User: What is the target, and where does the binder sit?

Expert: It is an Apple domain-containing protein from Nippostrongylus brasiliensis, possibly just one domain of it. The binder, a nanobody, sits on strands and loops that mix charged and hydrophobic residues. All structures and binding outcomes here come from computation, not experiment.

User: These are the sequences, numbered sequentially rather than by an antibody scheme.

Target: MRKAQRYLVGFEERTMNGTDLNGCFQGCLQATAFYCASVNYSDKKKLCTLNGGNLHLNDVQLQPSKMFDYYENQCNLDQNSRKGTVE

Starting nanobody: QVKLEESGGGSVQAGGSLRLSCAASGHNFRILAMGWFRQVPGKEREGVARIRIDSGSTWYADSVRDRFTISQDNAKNTVYLQMNSLKLEDTAIYYCTLDYTRLDDPDDIALVWGQGTQVTVSS

Predicted starting complex, target first:
């Protein structure tokens, strides 16, 4: 799931520089030190921030940011199925 | 450049209290959020508490809810973590974190980590 021009503030666990979007996703899928629940990615900066949380945690909201897009890791189908129609 | 100054760590007996402080300094920046992570050596890092500066909205890990309180002093760009009813499992290195933008580039969010402060709880 993608939210354009949005950034999840407060859950950053790792930052990767010099990364395209595919490299950002691979870093998230391969993370072992924490569960990577989402990423903030900036194509202008080639910067990927791996998050240990997502927008579905209690009292969490995405910050507007023209530099970043927010992407949610959807590898856990059971949690994604419970959200149903998450856009 | 934005810098973080951390203070307030140390040793305390179980059931006691400590107050951590984290002050941001610099110029031409706007703070979005501040908070703490903690890490026990050999374990995964975990979020402790976070506050959004614009709204005052707070978040707490379940393990510290009702015992820890995060608060802000906007005039000093400082947040505090009041840690009450401390337990042995609260022993960790506590890292202050800051999400900010530069005033001349408000669409570019940056993250800064503090150097960490040790909190030790003994029986």
């Amino acid at each position: 799931m993608r939210k354009a021009q949005r950034y999840l503030v407060g859950f950053e666990e790792r930052t990767m520089n010099g990364t395209d979007l595919n490299g950002c996703f691979q870093g998230c899928l391969q993370a072992t030190a924490f569960y990577c629940a989402s990423v903030n990615y900036s194509d202008k900066k080639k910067l990927c921030t791996l998050n240990g949380g997502n927008l579905h945690l209690n009292d969490v909201q995405l910050q507007p940011s023209k530099m970043f897009d927010y992407y949610e890791n959807q590898c856990n189908l059971d949690q994604n199925s419970r959200k149903g129609t998450v856009e | 450049q934005v810098k973080l100054e951390e203070s307030g760590g140390g040793s305390v007996q179980a059931g006691g209290s400590l107050r951590l402080s984290c002050a941001a300094s610099g110029h031409n920046f706007r703070i979005l959020a501040m908070g703490w992570f903690r890490q026990v050596p050999g374990k995964e890092r975990e979020g402790v508490a976070r506050i959004r500066i614009d709204s005052g909205s707070t978040w707490y890990a379940d393990s510290v809810r009702d015992r820890f309180t995060i608060s802000q002093d906007n005039a000093k760009n400082t947040v505090y973590l009041q840690m009450n009813s401390l337990k042995l499992e609260d022993t960790a290195i506590y890292y202050c974190t800051l999400d900010y933008t530069r005033l001349d580039d408000p669409d570019d969010i940056a993250l800064v980590w503090g150097q960490g402060t040790q909190v030790t709880v003994s029986s």

Each round mutates the best design so far and is compared with it. What does D99L do, in CDR3?

Expert: It ranks worse. The binder's Asp99 lies against the target's Val9, close to the like charge of Glu12. Leucine removes that charge but adds bulk, and no reliable pose emerges.

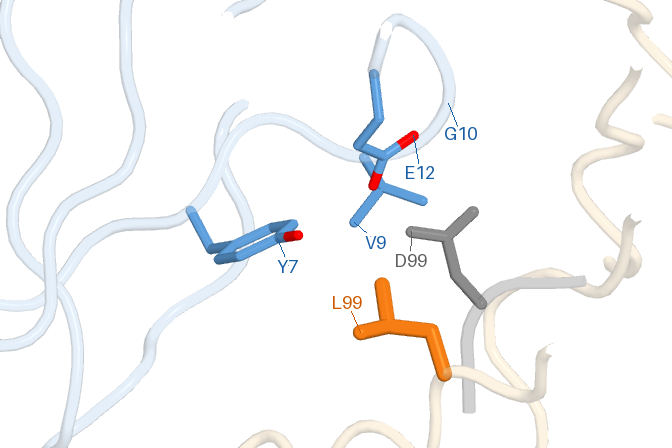
D99L beside the target's Tyr7, Val9 and Glu12, with the old side chain gray, the new one orange and target residues blue. Throughout, dashed lines are the polar contacts of just the one model drawn; the text goes by what most predictions agree on, which may be fewer bonds.

User: And D99V?

Expert: The predicted effect is positive, making this the best design so far. Valine only grazes the target's Tyr7, Val9 and Glu12, so it probably relieves repulsion without crowding. Elsewhere, the binder's Arg50 gains a salt bridge to the target's Glu13. The target's Glu87 gains a backbone hydrogen bond from the binder's Thr58, though it also nears the binder's like-charged Asp66.

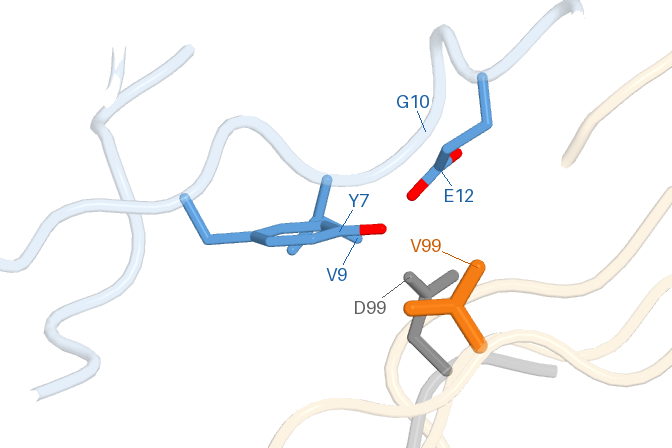
D99V with the target's Tyr7, Val9 and Glu12.

User: What about R50I, in CDR2?

Expert: That ranks worse, with no dependable pose. Arginine rests against the target's Gly10 and Phe11 and pairs with Glu13, a charge pairing isoleucine cannot supply.

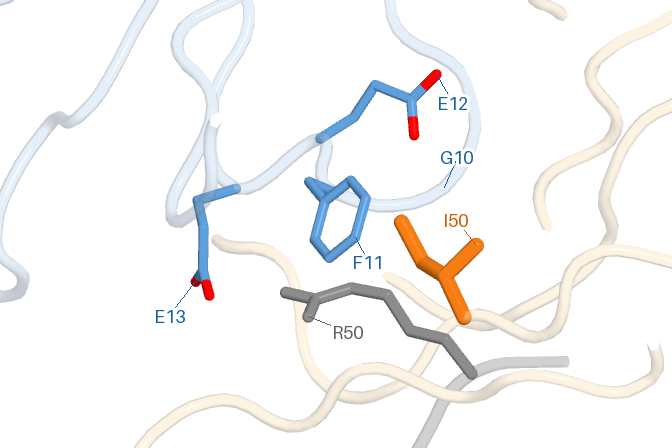
R50I with the target's Gly10, Phe11 and Glu13.

User: How does D54E fare, in the same loop?

Expert: It ranks about the same and is not kept. Neither acid touches the target consistently. A hydrogen bond from the binder's Arg65 to the target's Thr85 disappears at no evident cost.

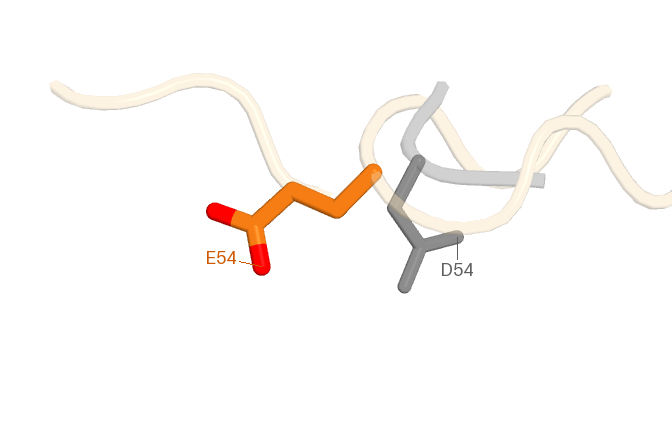
D54E, with no target residue close enough to draw.

User: What happens with S57Q+T58I, also in CDR2?

Expert: The pair ranks better, and both mutations carry forward. Ser57 only brushes the target's Asp59 and Val86, whereas the longer glutamine lies against Asp59 and hydrogen-bonds to the backbone of the target's Asn58. Ile58 gives up threonine's bond to the target's Glu87, and the binder's Asp66 is no longer near that acid. The binder's Arg50 also gains a bond to the target's Phe11 backbone. Neither mutation can be credited alone.

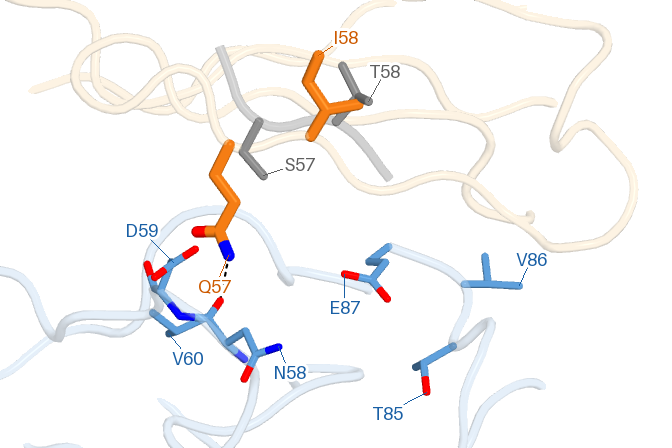
S57Q+T58I with the target's Asn58, Asp59, Val86 and Glu87.

User: What does I109P do, in CDR3?

Expert: Its predicted effect is negative. Isoleucine contacts the target's Tyr7 and Gln63, while proline contacts Tyr7 and Ser65. The binder's Asp105 gains a salt bridge to the target's Lys66, but the binder's Asp107 trades its side-chain bond to that lysine's backbone for one between backbones. Proline's rigid ring may be reshaping the loop.

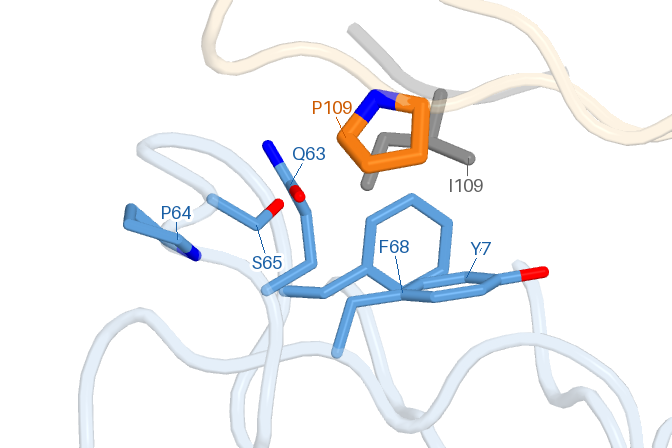
I109P with the target's Tyr7, Gln63 and Ser65.

User: And L32V+D107H, in CDR1 and CDR3?

Expert: This ranks far worse, and the pose becomes uncertain. Leu32 covers the target's Val9, while Asp107 hydrogen-bonds with the target's Ser65 and Lys66. Valine has less reach and histidine is bulkier and lacks the negative charge, so either could be responsible.

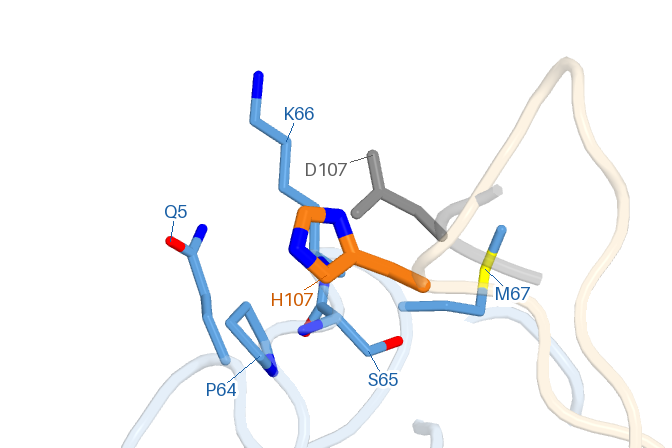
D107H, laid onto the earlier design's pose, with the target's Ser65 and Lys66.

User: How about I109D?

Expert: The predicted effect is strongly negative, with no trustworthy placement. A charged group replaces the hydrophobic side chain against the target's Tyr7 and Gln63, and shielding that charge from water is probably costly.

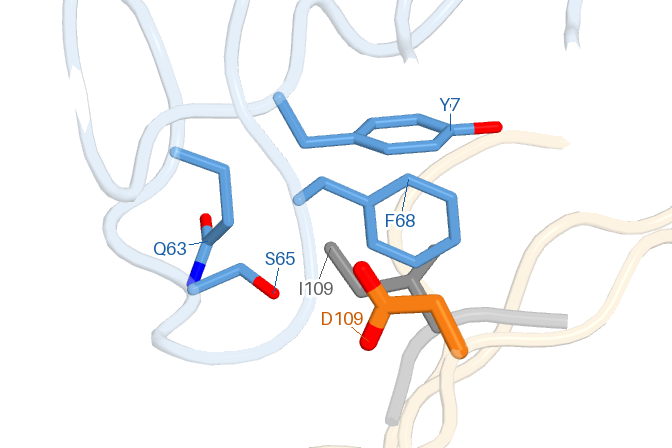
I109D, laid onto the earlier design's pose, with the target's Tyr7 and Gln63.

User: What does V99I bring?

Expert: It ranks far worse. Isoleucine presses more firmly than valine on the target's Val9 and Glu12. The binder's Asp62 also gains a backbone bond with the target's Lys83, and the binder's Arg65 a salt bridge with the target's Glu87. These gains don't explain the result, though leucine's earlier showing suggests limited room here.

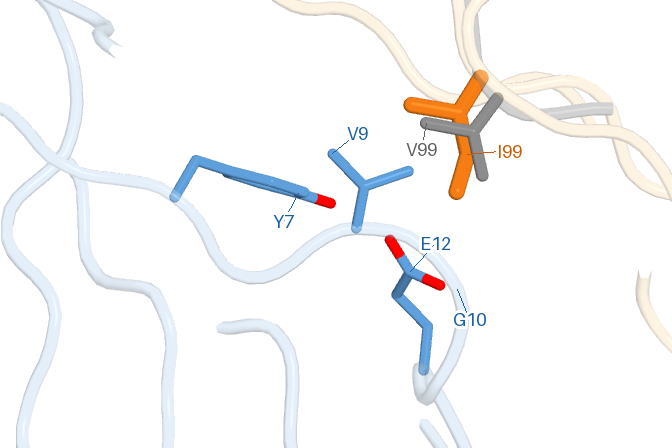
V99I with the target's Tyr7, Val9 and Glu12.

User: What about W59Y+I109V, in CDR2 and CDR3?

Expert: Together they rank worse. Trp59 lies against the target's Phe11, but the smaller tyrosine finds no lasting contact. Val109 keeps the target's Tyr7 and loses Gln63, and the binder's Asp107 again switches to a backbone-only bond with the target's Lys66. Reduced coverage is plausible, but the blame cannot be divided.

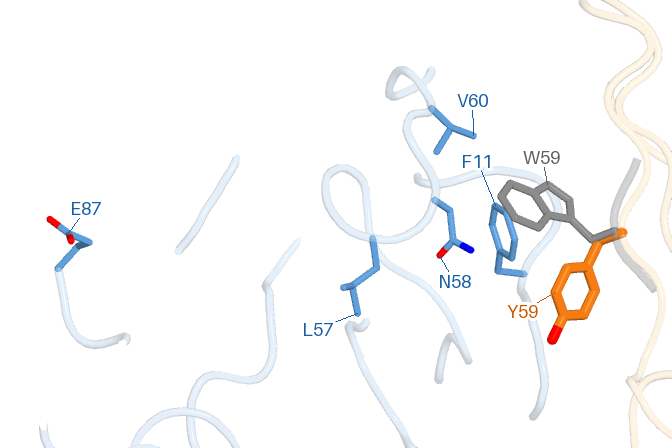
W59Y with the target's Phe11, Asn58 and Val60.

User: And L111F, in CDR3?

Expert: The predicted effect is positive, and this becomes the best design so far. Leucine just skims the target's Glu12 and Thr15, while phenylalanine settles against both, its broad ring probably filling spare space. The binder's Asp62 also gains a backbone bond with the target's Lys83.

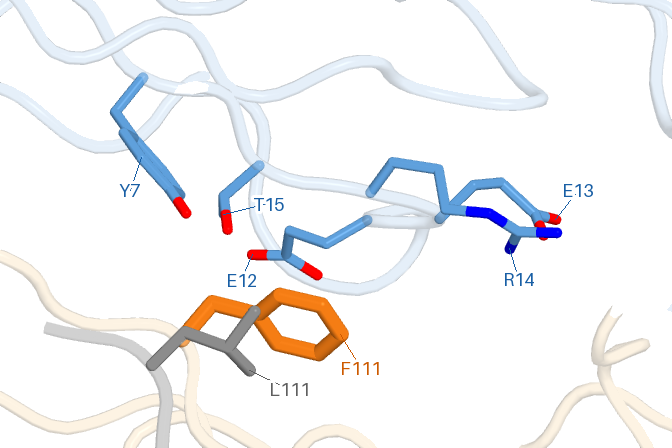
L111F with the target's Glu12 and Thr15.

User: How does R50K+I109L do?

Expert: It ranks far worse and yields no convincing pose. Arg50 now hydrogen-bonds to the backbone of the target's Gly10, Phe11 and Glu12 while pairing with Glu13. Lysine keeps the charge but lacks arginine's wide, flat bonding group. Leucine changes the branching next to the target's Tyr7, so either mutation may contribute.

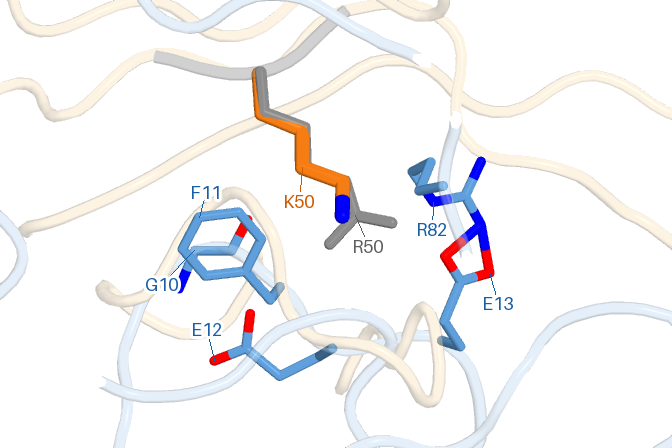
R50K, laid onto the earlier design's pose, with the target's Gly10, Phe11, Glu12 and Glu13.

User: What does D107S do?

Expert: Its predicted effect is strongly negative. Serine still contacts the target's Ser65 and Lys66, but a bond between backbones replaces aspartate's side-chain bond to Lys66. The binder's Asp62 also loses its bond with the target's Lys83. The acidic group may matter, although such modest changes don't fully explain the drop.

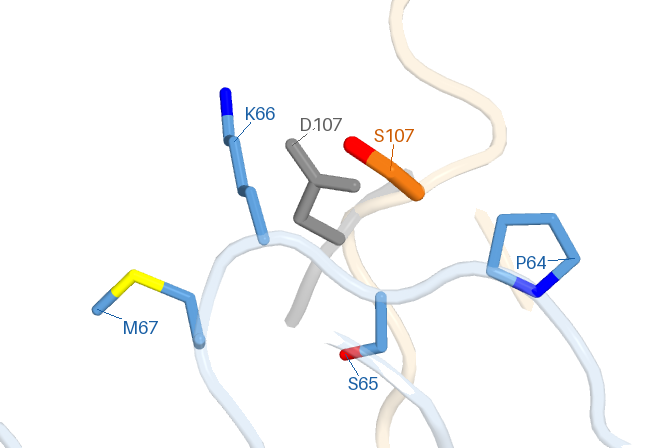
D107S with the target's Ser65 and Lys66.

User: What about V99L?

Expert: It ranks far worse, without a reliable pose. Valine now sits against the target's Glu12, and the longer leucine presumably crowds that spot.

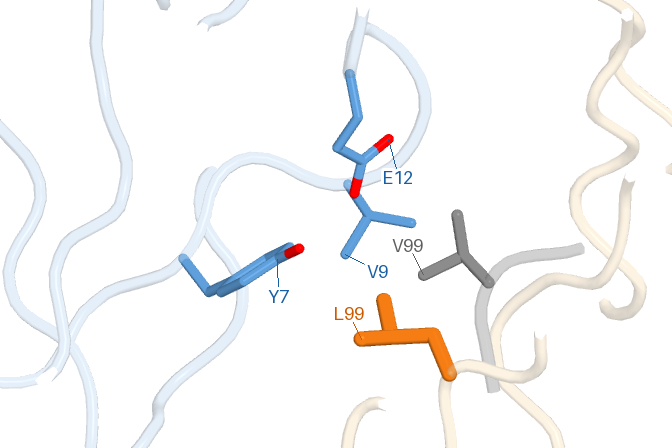
V99L with the target's Tyr7, Val9 and Glu12.

User: And D108P, in CDR3?

Expert: The predicted effect is strongly negative, leaving the pose in doubt. Aspartate forms a salt bridge with the target's Lys45 and leans on Met67. Proline removes the charge and restricts the backbone, and both could hurt.

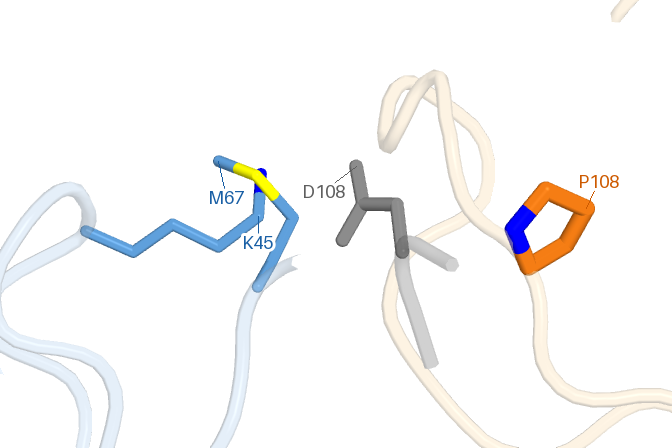
D108P with the target's Lys45 and Met67.

User: How does R50N fare?

Expert: It ranks far worse. The short, neutral asparagine touches only the target's Gly10, losing arginine's backbone bonds and salt bridge. The interface seems to shift: the binder's Gly47 and Trp59 meet the target's Glu13, while contacts with the target's Ala33, Gly84 and Glu87 vanish.

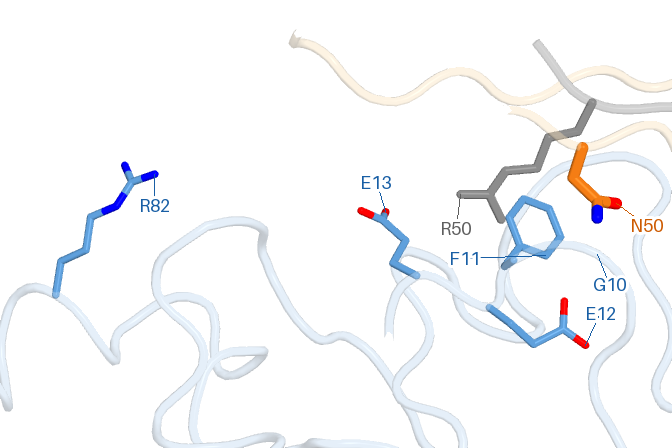
R50N with the target's Gly10, Phe11, Glu12 and Glu13.

User: Which design is best overall?

Expert: The one carrying S57Q+T58I+D99V+L111F. It ranks far better than the start, and its predicted interface is moderately confident.

Final nanobody: QVKLEESGGGSVQAGGSLRLSCAASGHNFRILAMGWFRQVPGKEREGVARIRIDSGQIWYADSVRDRFTISQDNAKNTVYLQMNSLKLEDTAIYYCTLVYTRLDDPDDIAFVWGQGTQVTVSS

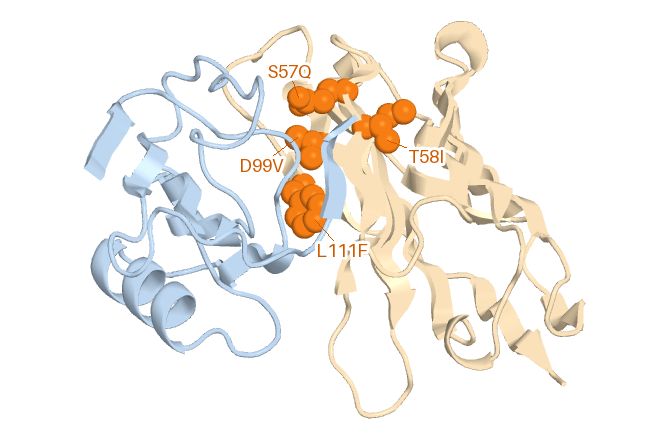
The final complex, with the target pale blue, the binder pale orange and side chains that differ from the start as orange spheres.

User: So what does this target want from a binder?

Expert: The predictions favor arginine at binder position 50, reaching the target's backbone from Gly10 to Glu12 and the charge of Glu13. In CDR3, they favor aspartates at 107 and 108 facing the target's Lys66 and Lys45, hydrophobic isoleucine at 109 against Tyr7, compact valine at 99 beside Glu12, and aromatic phenylalanine at 111 over Glu12 and Thr15.

Gln57 and Ile58 are favored as a pair. They belong to a binder stretch, including Trp59, Tyr60 and Asp62, that runs along the target's Lys83 to Glu87 in the final model. The binder's Leu32 and Trp59 look worth keeping, though neither is changed alone.

The predictions argue against shorter, neutral residues at 50, an acid or anything larger than valine at 99, proline at 108 or 109, an acid at 109, and giving up the aspartate at 107.